Reading a nanobody interface, swap by swap

The target is a thioredoxin-like fold domain-containing protein from Archaea.

Target sequence: MKIKVIGSGCPTCTKLHQWVVKLKEEGKINADVEYSKDINELIELGVMGSPALVIDGKVANVGMPENEEKLLNIIKKSSK

Starting nanobody, numbered sequentially along the chain, as is the target: QVQLQESGGGLVQPGGSLRLSCAASGDYERINFIGWYRQAPGHQRELVAVKSREGFAMYTESVKGRFTISRDNARKMVYLQMNSLKPEDTAVYYCNAIRFTYVGGRLYITRYWGQGTQVTVSS

Computed backbone of the complex, before any changes:
Amino acid sequence: MKIKVIGSGCPTCTKLHQWVVKLKEEGKINADVEYSKDINELIELGVMGSPALVIDGKVANVGMPENEEKLLNIIKKSSK
Amino acid sequence: QVQLQESGGGLVQPGGSLRLSCAASGDYERINFIGWYRQAPGHQRELVAVKSREGFAMYTESVKGRFTISRDNARKMVYLQMNSLKPEDTAVYYCNAIRFTYVGGRLYITRYWGQGTQVTVSS
């Protein structure tokens, strides 16, 4: 599973990336995690918000999830 | 179909300010993003700032805090206020409008470009 966080480097975008890395480090997800600052990539996915959570090349969420539990549920739903 | 025309480029000293303008005509209401890209000689065209129809703005890292994008939808105008200019900001600046079209659930992206306006930051 490949997870990419796409954002502009804002505090919210960085925080989402940190949450994903934390979930991986805690063993709750098994994924390759990447952070991209390439806003063109976000646009090419048809996303009109930031940050974007992209799982295996598909947009799974736009914006900041409410908490880490919600983020984990989004990731687990997308991996099925 | 969207037509874009830039203005406001010029020569300015480091630390100075310029305001770029982009006049849009045609099917403006269908544009999902409009904003600014720039290209220095020998470099690829890079995003500077874009603003969505809903008002969401994004900036490349190197211009955050110095550049501000704004839109006047009534006049179909987009502006880039450039403050604290640096020699590294020297480039041709292009207005770009981006339209998303879905056909059979597949996304197609159309980009419209202006002719470009030169910004030169030099002492």

All structures and binding effects described here are computed predictions, not measurements.

1. Problem: The binder's F33, in CDR1, rests against target I43, V47 and M48. Would F33R be expected to mature affinity? Solution: No, it sharply erodes predicted affinity, and the mutant has no reliable docking position. Arginine presumably brings a charge to a greasy patch that cannot compensate it. The starting design remains the current lead.

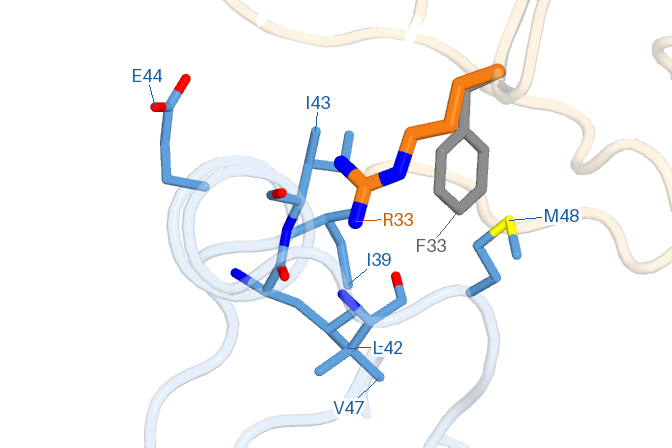
F33R overlaid on the earlier design's pose, with the old side chain gray, the new one orange and target residues, including I43, V47 and M48, blue. Here and below, any dashes link polar atoms that lie close in one sampled model; the text counts only contacts that most of the models share.

2. Problem: F33Y adds a hydroxyl to the same ring, beside target I43, V47 and M48. Does it do anything to predicted binding? Solution: Yes, it strengthens it, and this mutant becomes the current lead. Y33 keeps the packing and hydrogen-bonds to the backbone of V47. Together these seem to outweigh the packing lost by binder F56 on target M48 and G49, and by binder K64 on target S8.

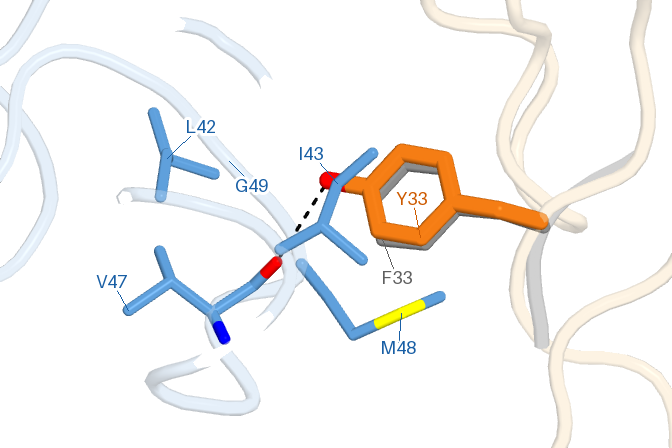
F33Y with target I43, V47 and M48.

3. Problem: The binder's Y33 now covers target I43, V47 and M48 and bonds to the V47 backbone. Does Y33S undermine what the current lead does well? Solution: Yes, predicted binding falls steeply, and no dependable pose emerges. Serine has a hydroxyl too, but is probably too short to reach that backbone or cover the nonpolar patch.

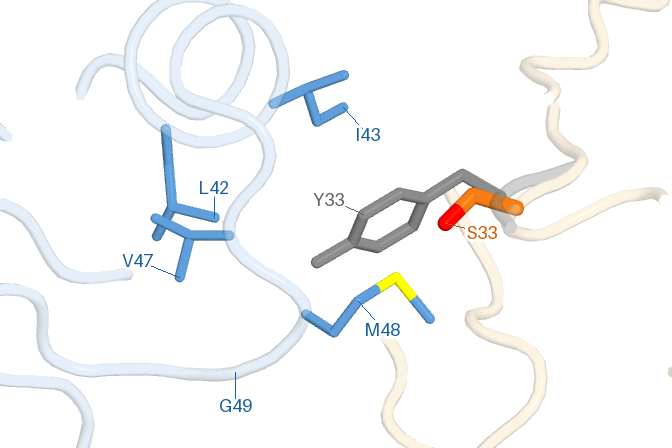
Y33S overlaid on the earlier pose, with target I43, V47 and M48.

4. Problem: In CDR3, the binder's I109 leans on target E44. Is the I109Y mutant predicted to bind more strongly? Solution: No, it appears to bind more weakly, and its placement on the target is uncertain. An aromatic ring may be too bulky for this spot beside the target's helix.

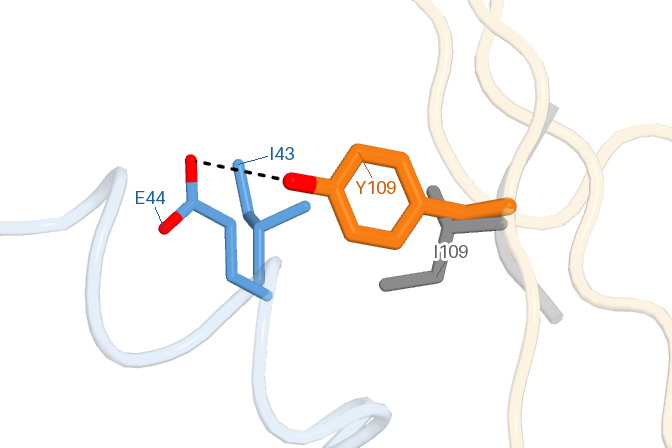
I109Y with target I43 and E44.

5. Problem: The binder's Y59, in CDR2, only grazes target I39, while its L107, in CDR3, grazes E44, L45 and G46. If the current lead acquires Y59R/L107M, which way would predicted binding move? Solution: Downward, most likely. R59 skims target S8 and I39, and M107 stays as peripheral as the leucine. Binder E54 and F56 even gain packing on target M48 and G49, respectively. The contacts do not explain the decline, and neither swap can be singled out.

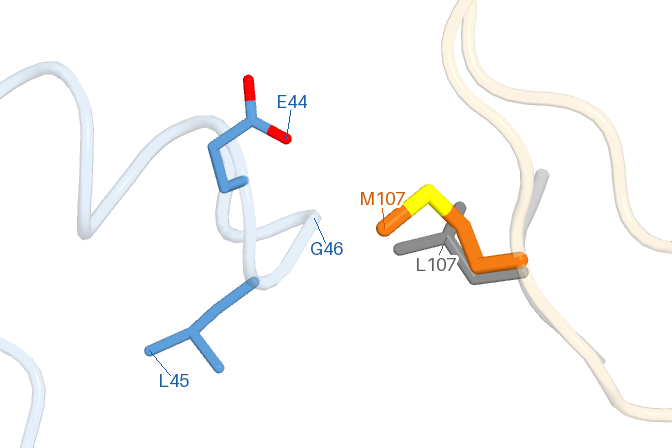
L107M with target E44, L45 and G46.

6. Problem: The binder's R111, in CDR3, forms a salt bridge with target E44. Would R111A count as an affinity-maturing swap? Solution: No, predicted affinity erodes badly, and the mutant cannot be placed with confidence. Alanine has neither the charge nor the reach to pair with glutamate, which suggests that the bridge helps anchor the complex.

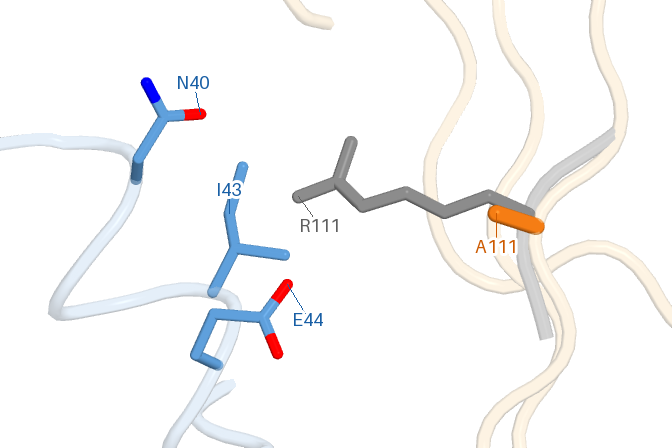
R111A overlaid on the earlier pose, with target N40, I43 and E44.

7. Problem: R111Q puts a long, neutral, polar side chain in place of the binder's salt bridge to target E44. Does it affect predicted binding at all? Solution: Yes, it weakens it, though less than alanine does. Q111 holds no lasting contact with the target. Elsewhere, binder S52 and E54 pack on target M48, S52 also bonds to its backbone, and binder V50 leaves target I43. These shifts apparently cannot make up for the missing charge pair.

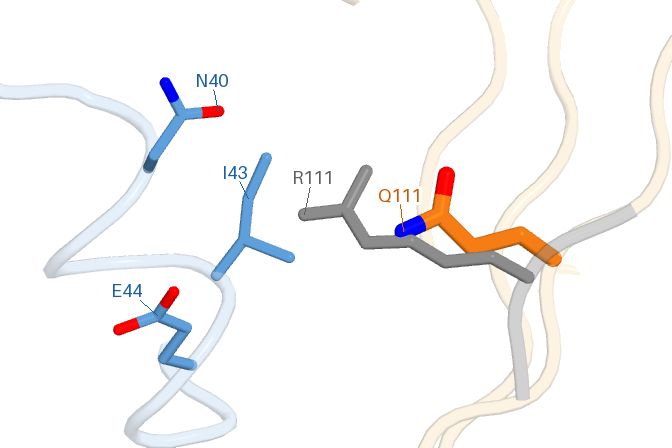
R111Q with target N40, I43 and E44.

8. Problem: The binder's M58, in CDR2, lies against target S8, I39 and L42, and its I109 against E44. Does M58P/I109V undermine the current lead's predicted binding? Solution: No, it builds on it, and both swaps are carried forward. P58 touches only I39, V109 keeps E44, and binder F56 regains target M48 and G49. Smaller side chains may let the binder settle closer, or proline may stiffen CDR2, but the credit cannot be divided between the swaps.

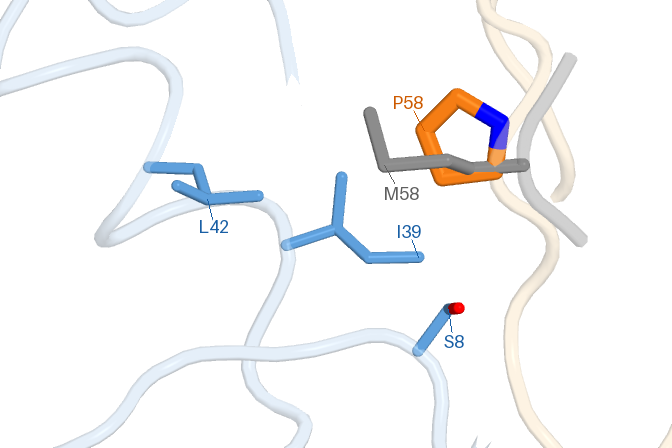
M58P with target S8, I39 and L42.

9. Problem: The binder's F56, in CDR2, lies across target M48, G49 and S50, and its I98, in CDR3, meets I43. Is the F56W/I98F mutant predicted to bind more strongly? Solution: No, it appears to bind far more weakly. W56 keeps the old partners and adds I39 and L42, while F98 still meets I43, so broader contact need not mean a better fit. Either larger ring might crowd the interface, but the contacts do not show which, if either, does.

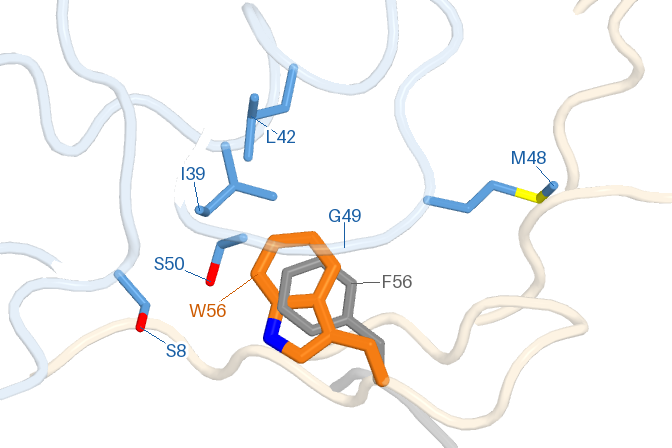
F56W with target I39, L42, M48, G49 and S50.

10. Problem: I98L exchanges the binder's isoleucine, which packs against target I43, for its isomer. Which direction would predicted binding move? Solution: Downward, and a long way. L98 still reaches I43, but the binder's framework residue Y37 stops packing on target N40. Isoleucine branches closer to the backbone, and that shape may matter here, although so small a contact change hardly explains so large a drop.

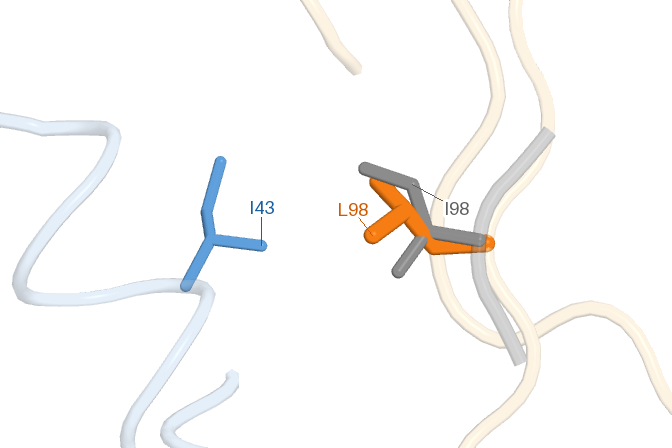
I98L with target I43.

11. Problem: The ring of binder F56 covers the target loop at M48, G49 and S50. Would F56T be expected to mature affinity? Solution: No, it erodes predicted affinity severely. T56 merely brushes M48 and G49. Because glycine has no side chain, a flat ring can lie close along such a loop, and the short threonine probably leaves that surface uncovered.

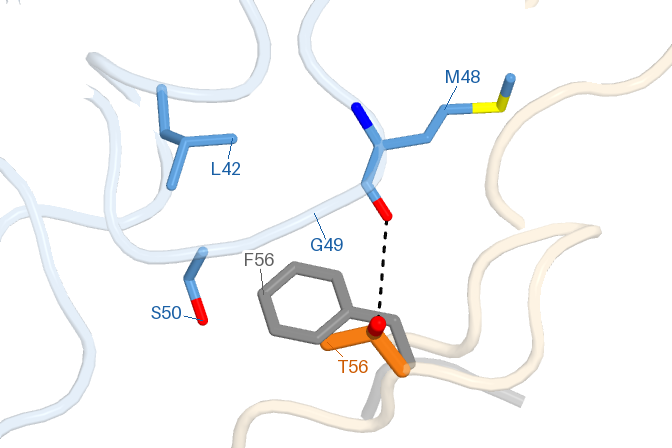
F56T with target M48, G49 and S50.

12. Problem: In the current lead, binder L107 packs against target L45. Does L107G do anything to predicted binding? Solution: Yes, it weakens it greatly. G107 has no persistent contact with the target. Removing the side chain gives up a nonpolar contact, and glycine's flexibility may also loosen CDR3.

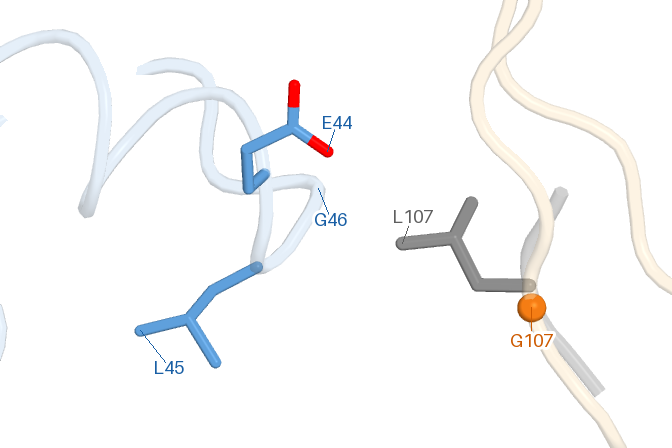
L107G with target E44, L45 and G46.

13. Problem: The binder's F100, in CDR3, spans target I43, G46 and M48. Does F100L undermine the current lead's predicted hold? Solution: Yes, it undermines it. L100 retains G46 and M48 but loses I43. Leucine is still hydrophobic, yet seems too small to bridge the target's helix and the loop that follows.

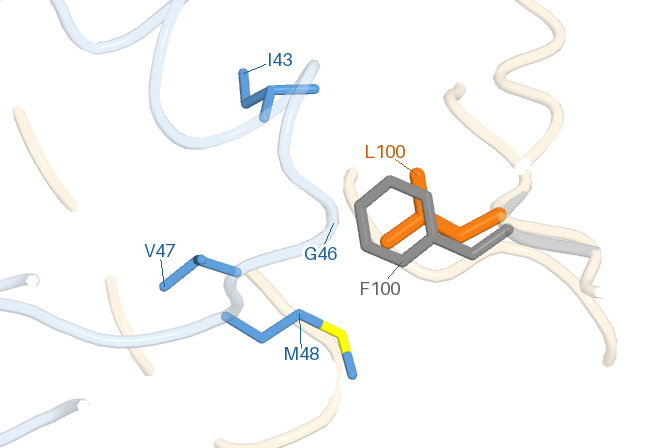
F100L with target I43, G46 and M48.

14. Problem: The binder's N32, in CDR1, sits against target M48. Is the N32L mutant predicted to bind more strongly? Solution: No, it appears to bind much more weakly. L32 still touches M48, but binder F100 no longer does. Leucine would seem a natural partner for methionine, yet it may displace that ring, or lack polar interactions by which asparagine shapes CDR1.

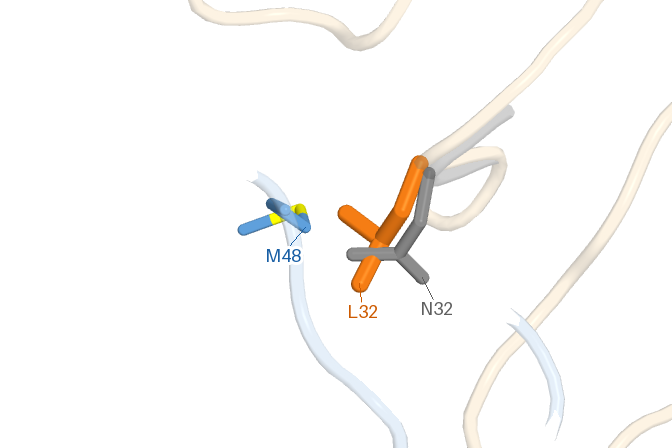
N32L with target M48.

15. Problem: The binder's P58 rests on target I39. If the current lead acquires P58K, where would predicted binding go? Solution: Sharply downward, most likely, and the binding mode becomes uncertain. Both methionine and proline offer I39 a nonpolar surface, whereas lysine brings a charge that may be poorly accommodated there.

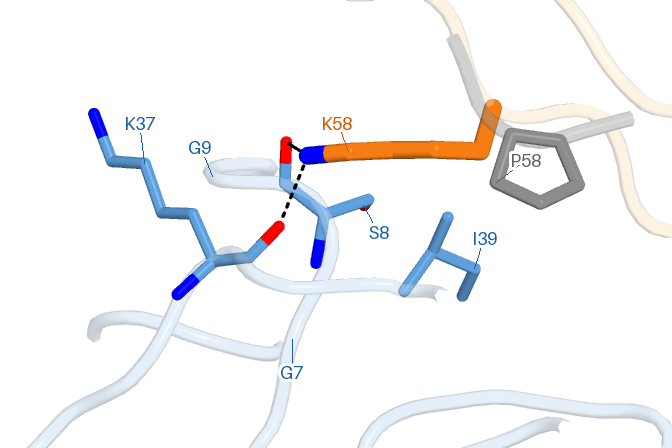
P58K with target S8, K37 and I39.

16. Problem: The binder's F56 packs along target M48, G49 and S50, while its Y102, in CDR3, lightly touches G46. Would F56R/Y102W be an affinity-maturing pair? Solution: No, predicted affinity drops heavily, with no trustworthy pose. Losing the ring at position 56 is a plausible cause, given the threonine result, but Y102W is not tested alone and may contribute.

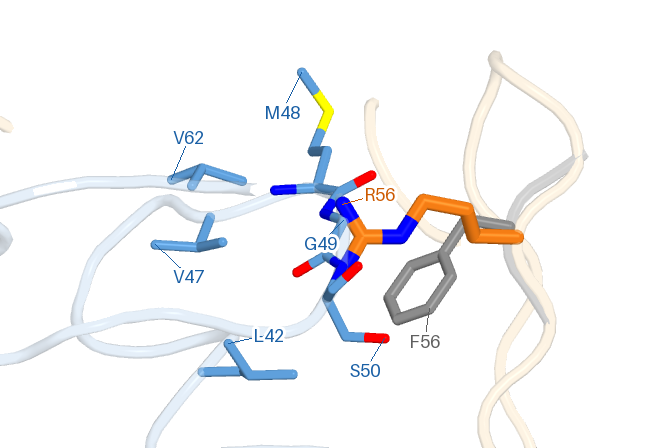
F56R overlaid on the earlier pose, with target M48, G49 and S50.

17. Problem: The binder's Y33 packs on target I43, V47 and M48 and hydrogen-bonds to the V47 backbone. Does Y33L change predicted binding at all? Solution: Not really, it is about neutral, and the current lead keeps tyrosine. L33 holds I43 and M48 while giving up V47 and the hydrogen bond. Set beside serine and arginine, this suggests that nonpolar bulk is the main requirement, with the bond an optional extra.

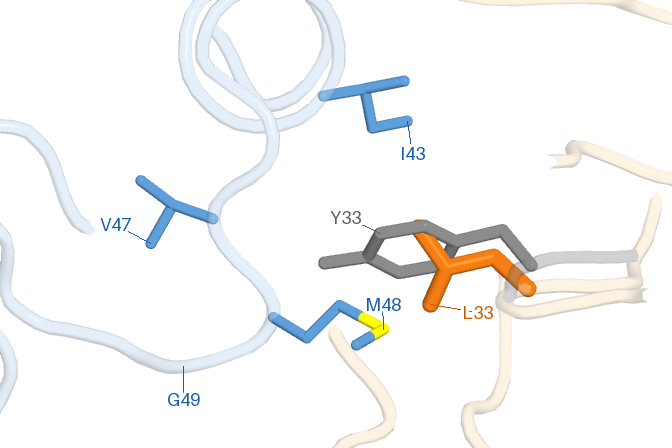
Y33L with target I43, V47 and M48.

18. Problem: R111N places a short amide where the binder's arginine pairs with target E44. Does it undermine the current lead's predicted binding? Solution: Yes, severely, and the mutant finds no convincing position on the target. As with alanine and glutamine, the likely cost is the salt bridge. Asparagine is neutral and has even less reach than glutamine.

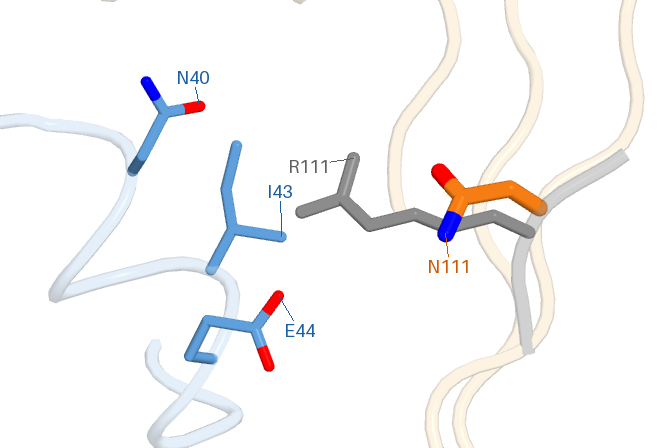
R111N with target N40, I43 and E44.

19. Problem: The binder's E54, in CDR2, makes no consistent contact with the target in the current lead. Is the E54T mutant predicted to bind more strongly? Solution: Yes, it appears to, and it becomes the current lead. T54 packs against target M48 and hydrogen-bonds to its backbone. Threonine offers both a methyl group and a hydroxyl, which probably suits this spot better than a long, charged glutamate.

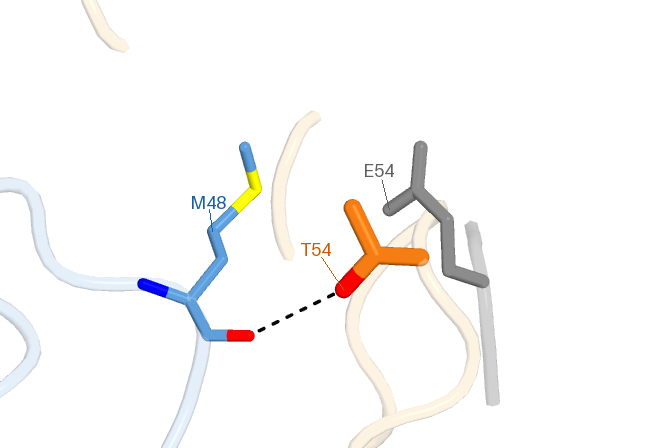
E54T with target M48.

The best design overall carries F33Y/E54T/M58P/I109V. It is predicted to bind far better than the starting nanobody, though its modelled interface is only moderately certain.

Final sequence: QVQLQESGGGLVQPGGSLRLSCAASGDYERINYIGWYRQAPGHQRELVAVKSRTGFAPYTESVKGRFTISRDNARKMVYLQMNSLKPEDTAVYYCNAIRFTYVGGRLYVTRYWGQGTQVTVSS

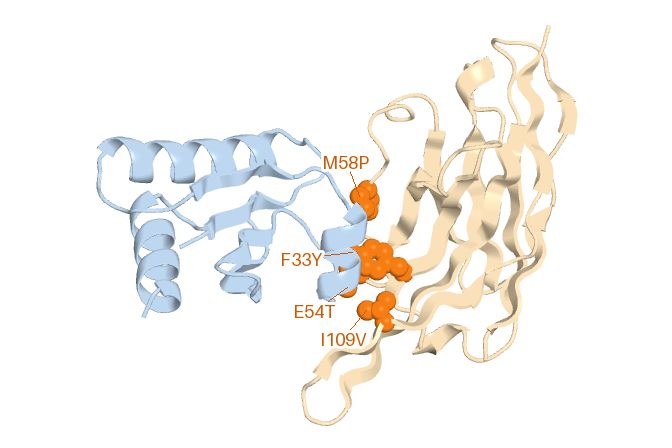
The whole final complex, with the target pale blue, the binder pale orange and side chains that differ from the start as orange spheres.

The predictions favor a binder that covers the target's largely nonpolar stretch from I39 to S50, especially I43 and M48. On the binder, that means a sizeable hydrophobic residue at 33, either tyrosine or leucine, along with phenylalanine at 56 and 100, isoleucine at 98 and leucine at 107. Proline at 58 and valine at 109 are favored as a pair.

Among polar residues, the predictions favor arginine at binder position 111 to pair with target E44, threonine at 54 to bond with the target's M48 backbone, and asparagine at 32 beside that same methionine. The binder's framework also bonds to the target, through Y37 to N40 and K64 to the S8 backbone, though neither position is tested.

The predictions disfavor positive charge at binder positions 33 and 58, very small side chains at 33, 56 and 107, tyrosine at 109, and neutral replacements for R111. Even leucine is predicted to be costly at 32, 98 and 100, so this target appears to want a particular shape at each position as well as a hydrophobic surface.